The target is a GntR C-terminal domain-containing protein from Mycobacteriales.

Target sequence: MLDLVDFRLVVEPGAAAMAARDATLEQRQKLLDTVKSEANDTVQHSLQFHRELGVATNNGFMRTILTALHAVLEWQTKPQILSDYDQAESGAAHLAIAKAVSAGHATKAERLMREHLEQFRQVLEREGRLDDPIVPRPDADSAIQMPSSAWY

Starting binder sequence: MKYYSFEEIMEIFERIIDKLKEVYESKDIEKFEEFRDFLKDLAKRTDNELLKAILNAMIPELEKEIEKLQ

The predicted pose of the binder on its target:
């Protein structure tokens, strides 16, 4: 079973590689500026980094999917413990990824994003958090009703 | 308080991906506007907090695409 972190491992390393290949000079500078912001709320810094990375792919489909994914992660990851894990190590990882994207190093950007997400998964696993509310198992009588055929 | 399963999250994404692919492949501003308006209406009507959060995050991205196509 894939959890949210495993889904991120499918999508986000590829997005980092796309950004490294396809970002404009302006988008590369914006990404660097985002990660170099003064020490603020790490959640806000991480949120803006992912938005700017999605923009830097220059793929509207990828940007929209990444935005939806990060809305899920923000909503499901209410526990402050995830924000605590993002404090120092996440900021350093985002800076390294942003530098690789800015330099046009697609393979490096992909690898650094994968390593960042794998480290995050390992922290959750070590802390016994992989089964936490972020990826809950539905009770037989608690399933969320999906939207009606109005999607069509 | 209940929590969403991974399967429920993936069902939402599958529906989003299917429709989003159709709209992006069309390159038709009217289809983008129709989808954006549909998402706005759905976000107002749904009682599902997760779906509402996803829709409200996506709407500004579609508005950016509409602006590009004008």
């Amino acid at each position: 079973m894939l959890d949210l972190v495993d889904f991120r491992l499918v999508v986000e390393p590829g997005a980092a590689a796309m950004a490294a290949r396809d970002a404009t000079l302006e988008q590369r500078q914006k990404l660097l500026d985002t990660v170099k912001s003064e020490a603020n709320d790490t959640v806000q810094h991480s949120l803006q980094f992912h938005r700017e990375l999605g923009v830097a792919t220059n793929n509207g489909f990828m940007r929209t999917i990444l935005t939806a994914l990060h809305a899920v992660l923000e909503w499901q990851t209410k526990p402050q413990i995830l924000s605590d894990y993002d404090q120092a190590e996440s900021g350093a990882a985002h800076l390294a990824i942003a530098k690789a994207v800015s330099a046009g190093h697609a393979t490096k950007a992909e690898r650094l994003m994968r390593e960042h997400l794998e480290q995050f998964r390992q922290v959750l696993e070590r802390e016994g958090r992989l089964d936490d509310p972020i990826v809950p198992r539905p009770d037989a009588d608690s399933a969320i009703q999906m939207p009606s055929s109005a999607w069509y | 308080m209940k929590y969403y399963s991974f399967e429920e999250i993936m069902e939402i994404f599958e529906r989003i991906i299917d429709k989003l692919k159709e709209v992006y492949e069309s390159k038709d501003i009217e289809k983008f506007e129709e989808f954006r308006d549909f998402l706005k209406d759905l976000a107002k009507r749904t009682d599902n907090e997760l779906l509402k959060a996803i829709l409200n995050a996506m709407i500004p991205e579609l508005e950016k695409e509409i602006e590009k196509l004008q």

All structures and binding effects here were computed rather than measured, and the predictions may be mistaken.

The first candidate, E61F+E65K, ranked lower than the starting design and was dropped. Both glutamates, on the binder's third helix, had formed salt bridges with the target's R63, and E61 had also touched target T67. The candidate could not be placed confidently, perhaps because neither replacement could balance the arginine's charge.

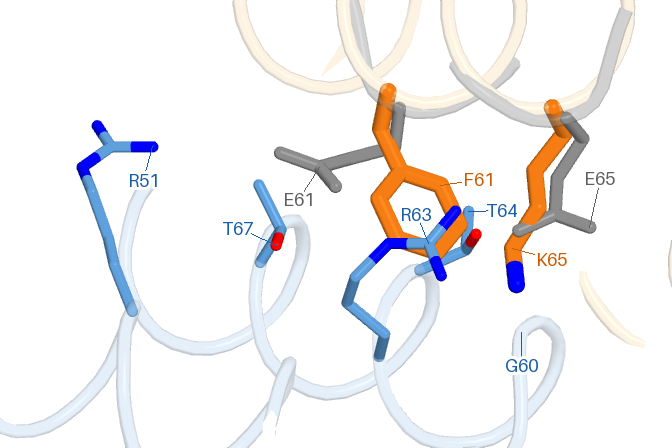
E61F+E65K laid onto the earlier pose near target R63 and T67, with old side chains gray, new ones orange and target residues blue. Throughout, dashed lines are the polar contacts of just the one model drawn; the text goes by what most predictions agree on, which may be fewer bonds.

I16L, in the first helix, was predicted to improve binding and became the running best. The isoleucine had only grazed the target's I65 and W151, whereas leucine packed against target M146, and binder A57 gained contact with target T67. Moving the side chain's branch outward probably suited this nonpolar patch.

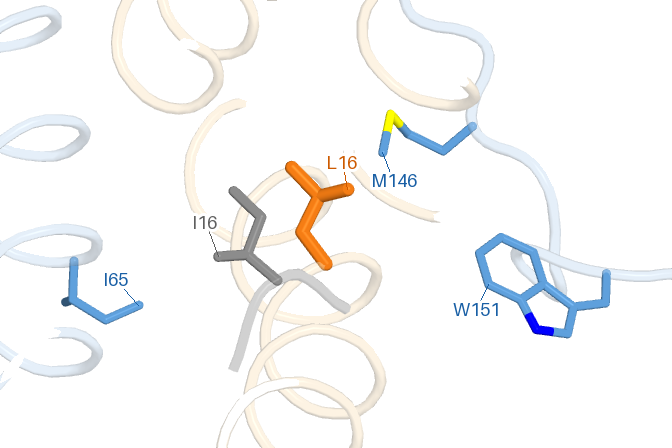
I16L beside target I65, M146 and W151.

K21Y+A53I ranked far higher, and both mutations were carried forward. In the first helix, tyrosine met the target's F61 as lysine had, but offered it an aromatic ring. In the third, alanine had reached only target W75, while isoleucine also touched A71 and V72. Both changes plausibly improved hydrophobic packing, though their contributions could not be separated.

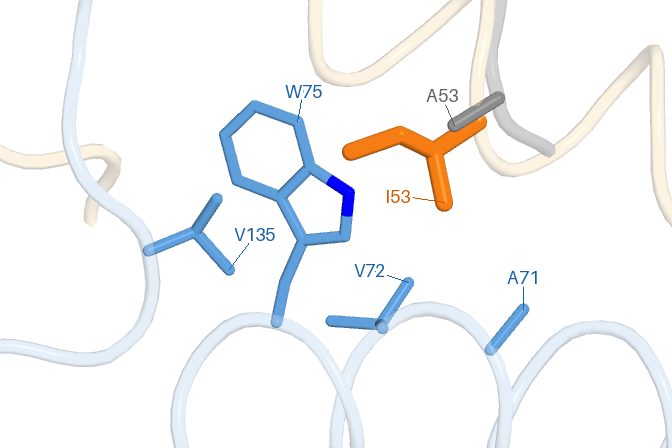
A53I with target A71, V72 and W75.

L20K was predicted to impair binding severely and was discarded. This first-helix leucine had nestled against the target's F61, T64 and I65, and with lysine no reliable binding arrangement emerged. Burying a charge among these largely nonpolar neighbors was probably too costly.

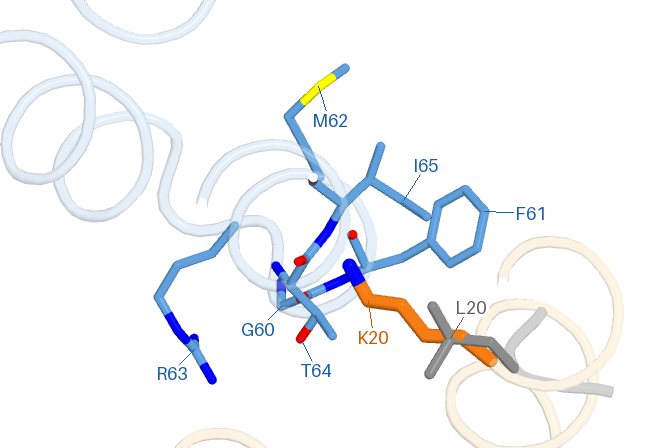
L20K laid onto the earlier pose near target F61, T64 and I65.

On its own, E65K ranked far below the running best. The glutamate's salt bridge with target R63 was no longer possible, and the binder's placement became uncertain. Charge reversal here was thus harmful without E61F, presumably because it turned attraction into repulsion.

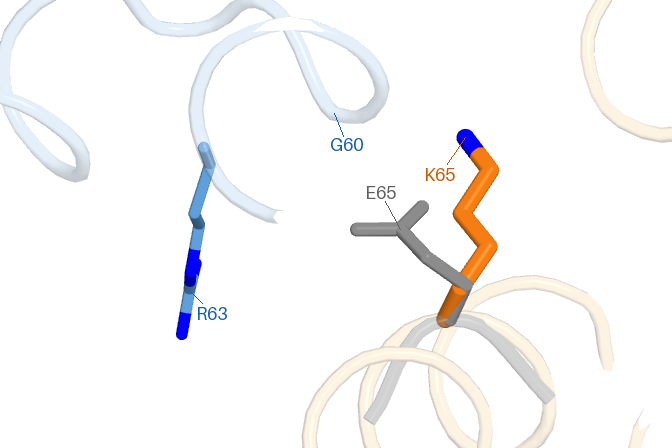
E65K near target G60 and R63.

Y3W+F35I left the ranking essentially unchanged and was not adopted. In the binder's N-terminal loop, tryptophan kept tyrosine's contacts with target P133, V135 and P136 and added I134. In the second helix, isoleucine touched target W151 as phenylalanine had. Both sites seemed to tolerate another hydrophobic residue, although opposing effects could have canceled.

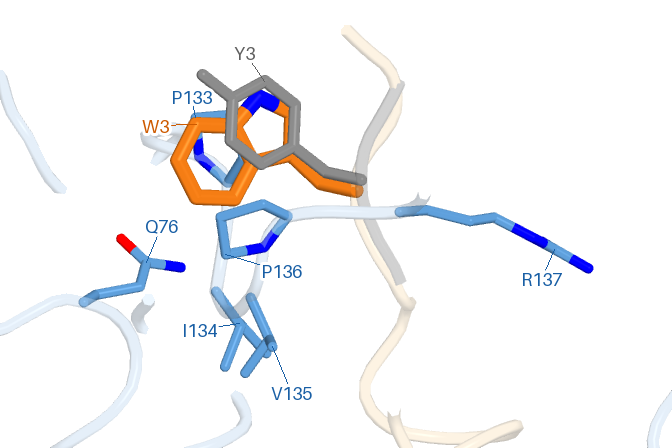
Y3W along target P133, I134, V135 and P136.

The candidate carrying I54F ranked lower. From the third helix, isoleucine had touched target V72, and phenylalanine reached A68 as well. Farther away, however, binder M1 lost target P136, and binder K2 lost its packing and backbone hydrogen bond with target R137. The bulky ring may have nudged the binder enough to loosen its N-terminus.

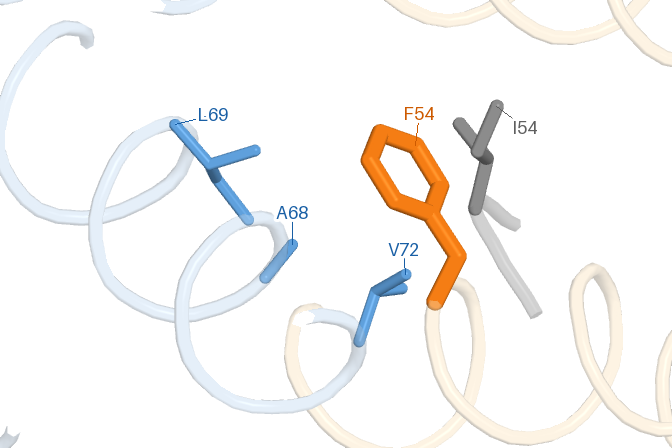
I54F beside target A68, L69 and V72.

With L50R, the prediction was for heavily impaired binding. Leucine, near the start of the third helix, had rested on the target's V72, while the arginine candidate had no trustworthy placement. A long, charged side chain was probably a poor cover for that hydrophobic surface.

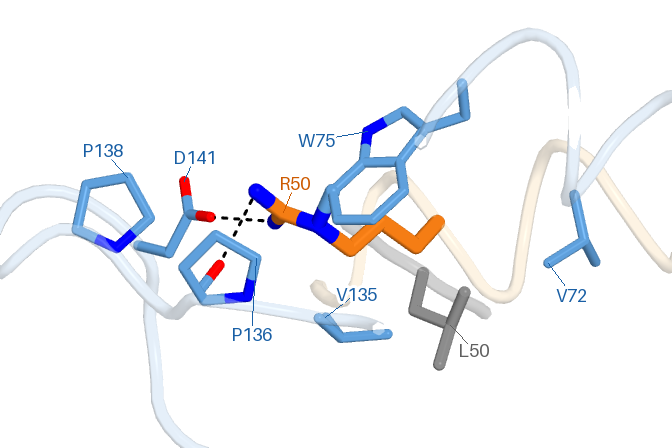
L50R near target V72 and W75.

Y24D also ranked far lower. This first-helix tyrosine had packed against the target's G60, F61 and T64 while hydrogen bonding to T64 and the G60 backbone. The aspartate candidate could not be docked with confidence, likely because so short a side chain supplied neither the ring's surface nor the hydroxyl's reach.

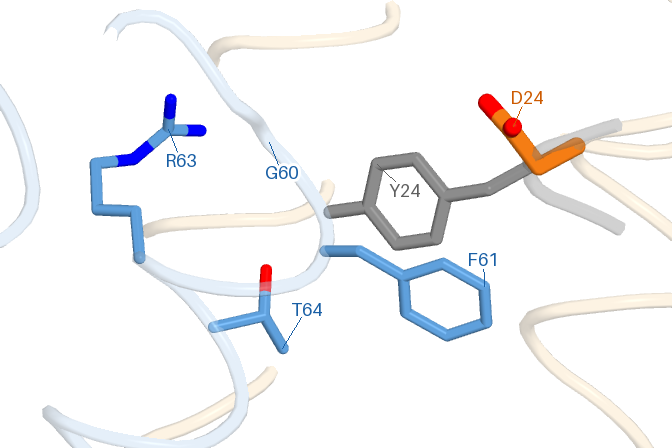
Y24D with target G60, F61 and T64.

D47Q+M58W was predicted to impair binding greatly. Binder D47, in the loop before the third helix, had hydrogen bonded to target S142 while lying near the like-charged D141. Binder M58 had fitted against target T64 and A68. No dependable complex emerged. Tryptophan may have crowded a space suited to flexible methionine, but either mutation could have been responsible.

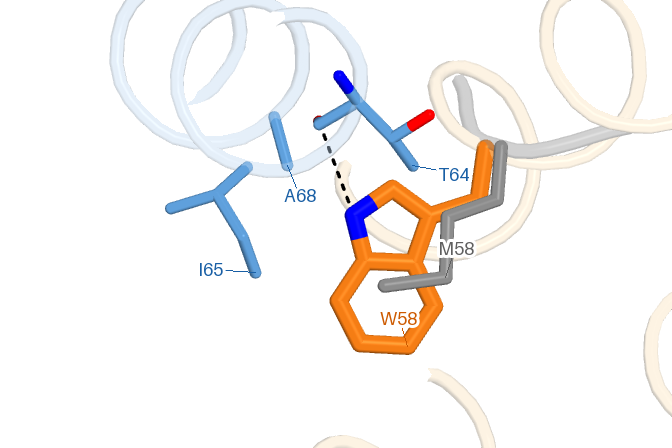
M58W against target T64, I65 and A68.

K68E, near the binder's C-terminus, ranked below the running best. Lysine had sat close to the target's positive R63, yet glutamate formed no salt bridge or other lasting contact. Elsewhere, binder R15 lost a hydrogen bond to target M146, and binder D47 and N48 lost theirs to target S142. The local contacts did not explain these distant losses.

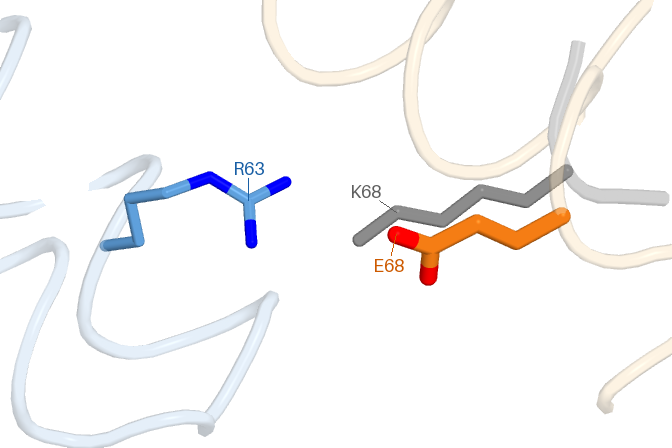
K68E near target R63.

K2Y was predicted to improve binding and joined the running best. Tyrosine preserved this N-terminal position's backbone hydrogen bond and packing with target R137, and extended to target A140. Binder Y4 and D47 gave up hydrogen bonds to target D141 and S142, respectively. An uncharged ring probably suited the arginine better than another positive side chain did.

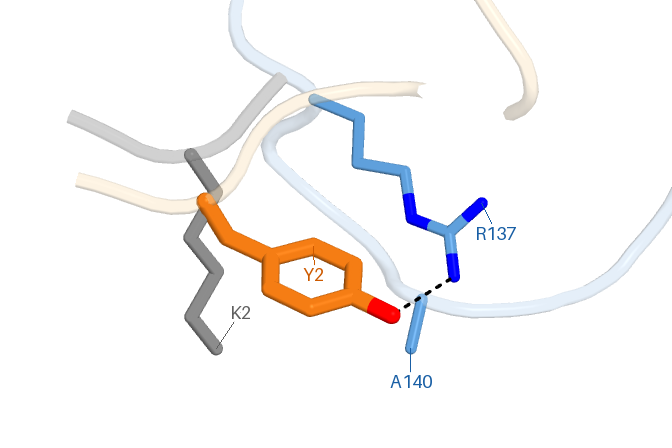
K2Y beside target R137 and A140.

Y3E ranked lower and was set aside. Tyrosine had lain along the target's P133, V135 and P136, whereas glutamate merely brushed P138, D139, S142 and I144. The binder shifted, and its Y2 lost the backbone hydrogen bond to target R137. Hydrophobic contact at position 3 apparently helped hold the N-terminal loop in place.

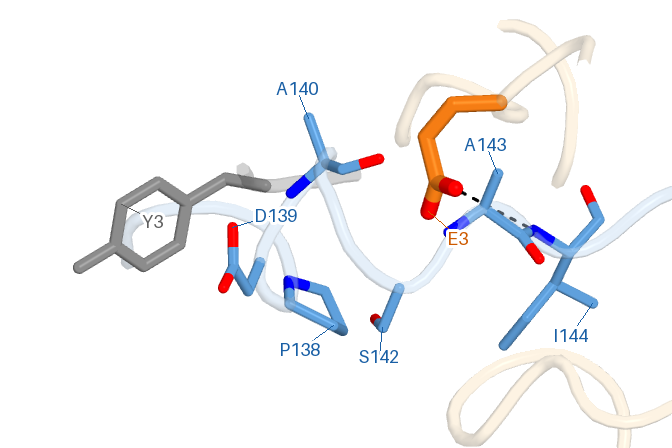
Y3E near target P138, D139, S142 and I144, with the old binder laid onto the new pose.

For E14K, in the first helix, the ranking fell steeply. Neither glutamate nor lysine touched the target consistently. Binder F6 lost contact with target L2, and binder N48 gained a hydrogen bond to target S142, which hardly accounted for so large a drop. Altered charge interactions within the binder were one possibility.

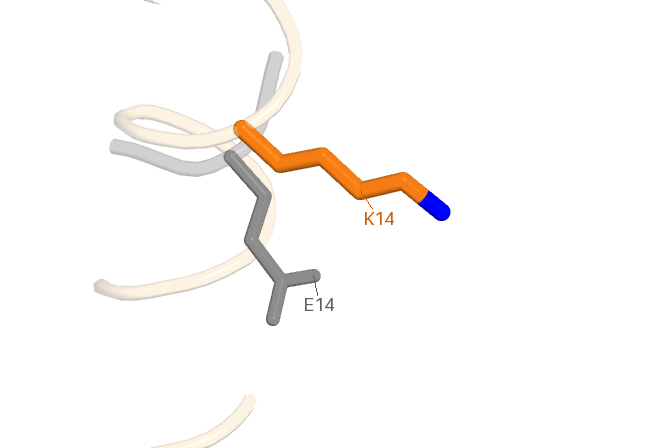
E14K, with no target residue close enough to be drawn.

I53F was predicted to impair binding sharply. Isoleucine had packed against the target's A71, V72 and W75, and phenylalanine traded V72 for the charged E74. Nearby, binder L50 also lost target V72, and binder A57 lost target T67. The ring was probably too large to let the third helix sit closely.

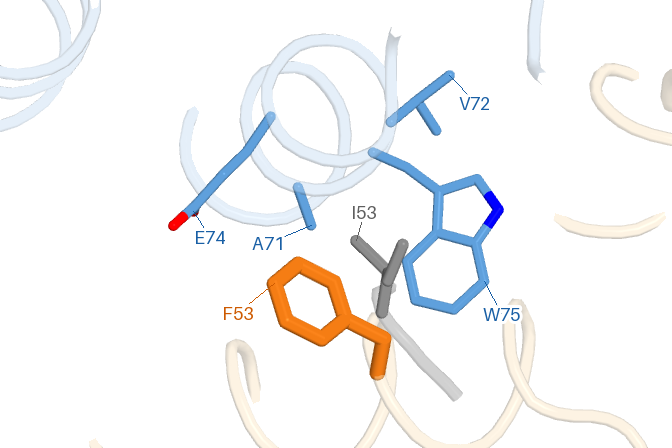
I53F among target A71, V72, E74 and W75.

I54M+E65D ranked lower than the running best. Methionine still touched target V72, and aspartate kept the salt bridge to target R63, but binder Y3 lost target P136 and binder A57 lost target A68. These conservative changes may have altered the fit, though the cost could not be assigned to either alone.

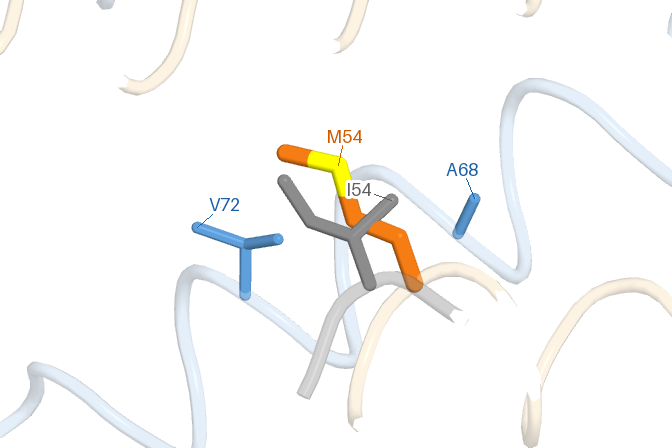
I54M beside target A68 and V72.

Y3M was predicted to leave binding about the same, so tyrosine stayed. Methionine retained the target's P133 and P136 while giving up V135. Together with the tryptophan and glutamate candidates, this suggested that position 3 needed nonpolar surface but not necessarily a ring.

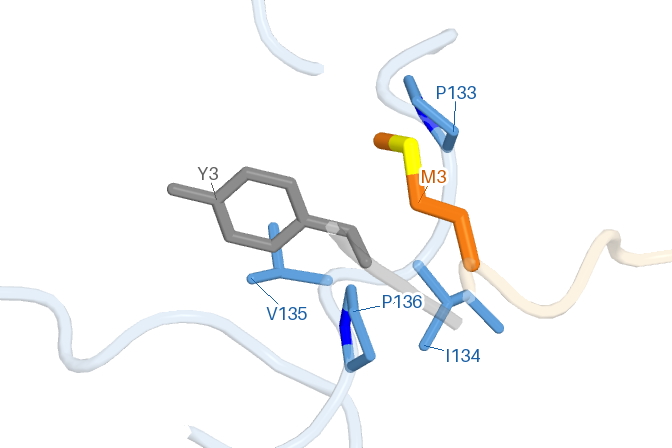
Y3M along target P133, V135 and P136.

S5Y+Y21V ranked far lower and was rejected. In the N-terminal loop, serine had made no lasting target contact, while tyrosine packed on target R137 and P138. However, binder Y2 lost its hydrogen bond to target R137, and binder Y3 lost target P133. At binder position 21, valine still touched target F61. A displaced loop, a smaller partner for F61, or both could have caused the drop.

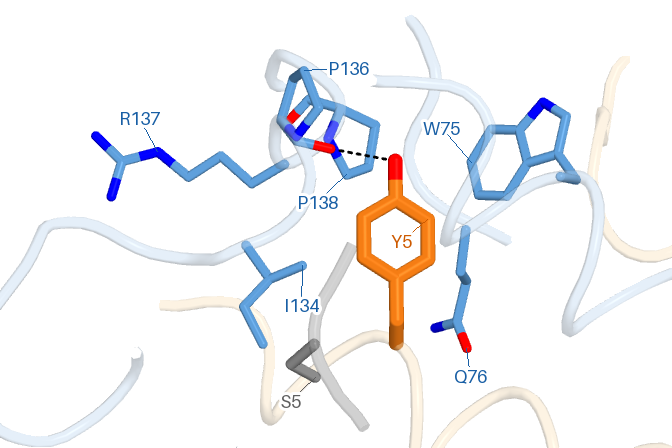
S5Y near target P136, R137 and P138.

The best design overall combined K2Y, I16L, K21Y and A53I. It ranked far higher than the starting design, and its interface was predicted with confidence.

Final binder sequence: MYYYSFEEIMEIFERLIDKLYEVYESKDIEKFEEFRDFLKDLAKRTDNELLKIILNAMIPELEKEIEKLQ

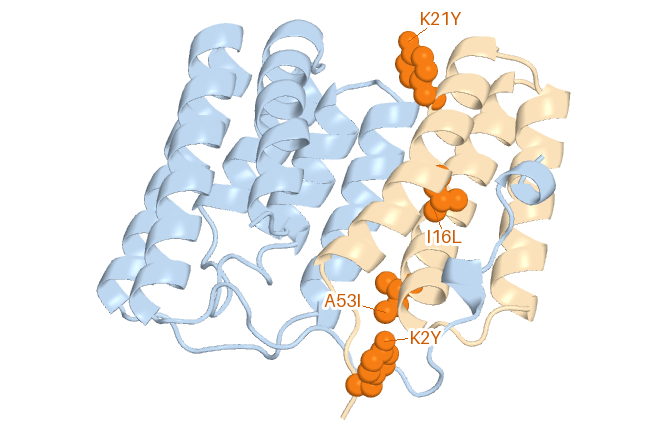
The final complex, with the target pale blue, the binder pale orange and the mutated side chains as orange spheres.

Against this target, the predictions favor a closely fitted hydrophobic face. Binder L20 and Y24 cover the target's F61 and T64, with Y24 adding hydrogen bonds, and Y21 lies against the same phenylalanine. Binder L50, I53 and I54 gather around target V72, where medium-sized aliphatic side chains are preferred, and binder M58 meets target T64 and A68. Leucine suits binder position 16, near target M146 and W151. Binder F6, I9 and F13 extend this face but were never varied.

At the edges, the predictions favor tyrosine at binder position 2, with its backbone bonded to target R137, a sizable hydrophobic residue at position 3, and acidic residues facing target R63, most clearly E65. They disfavor the charges tried at binder positions 3, 20, 24 and 50, phenylalanine at 53 or 54, and charge reversal at 14, 65 or 68. An added contact is best judged across the whole interface, since several came with losses elsewhere and a lower rank.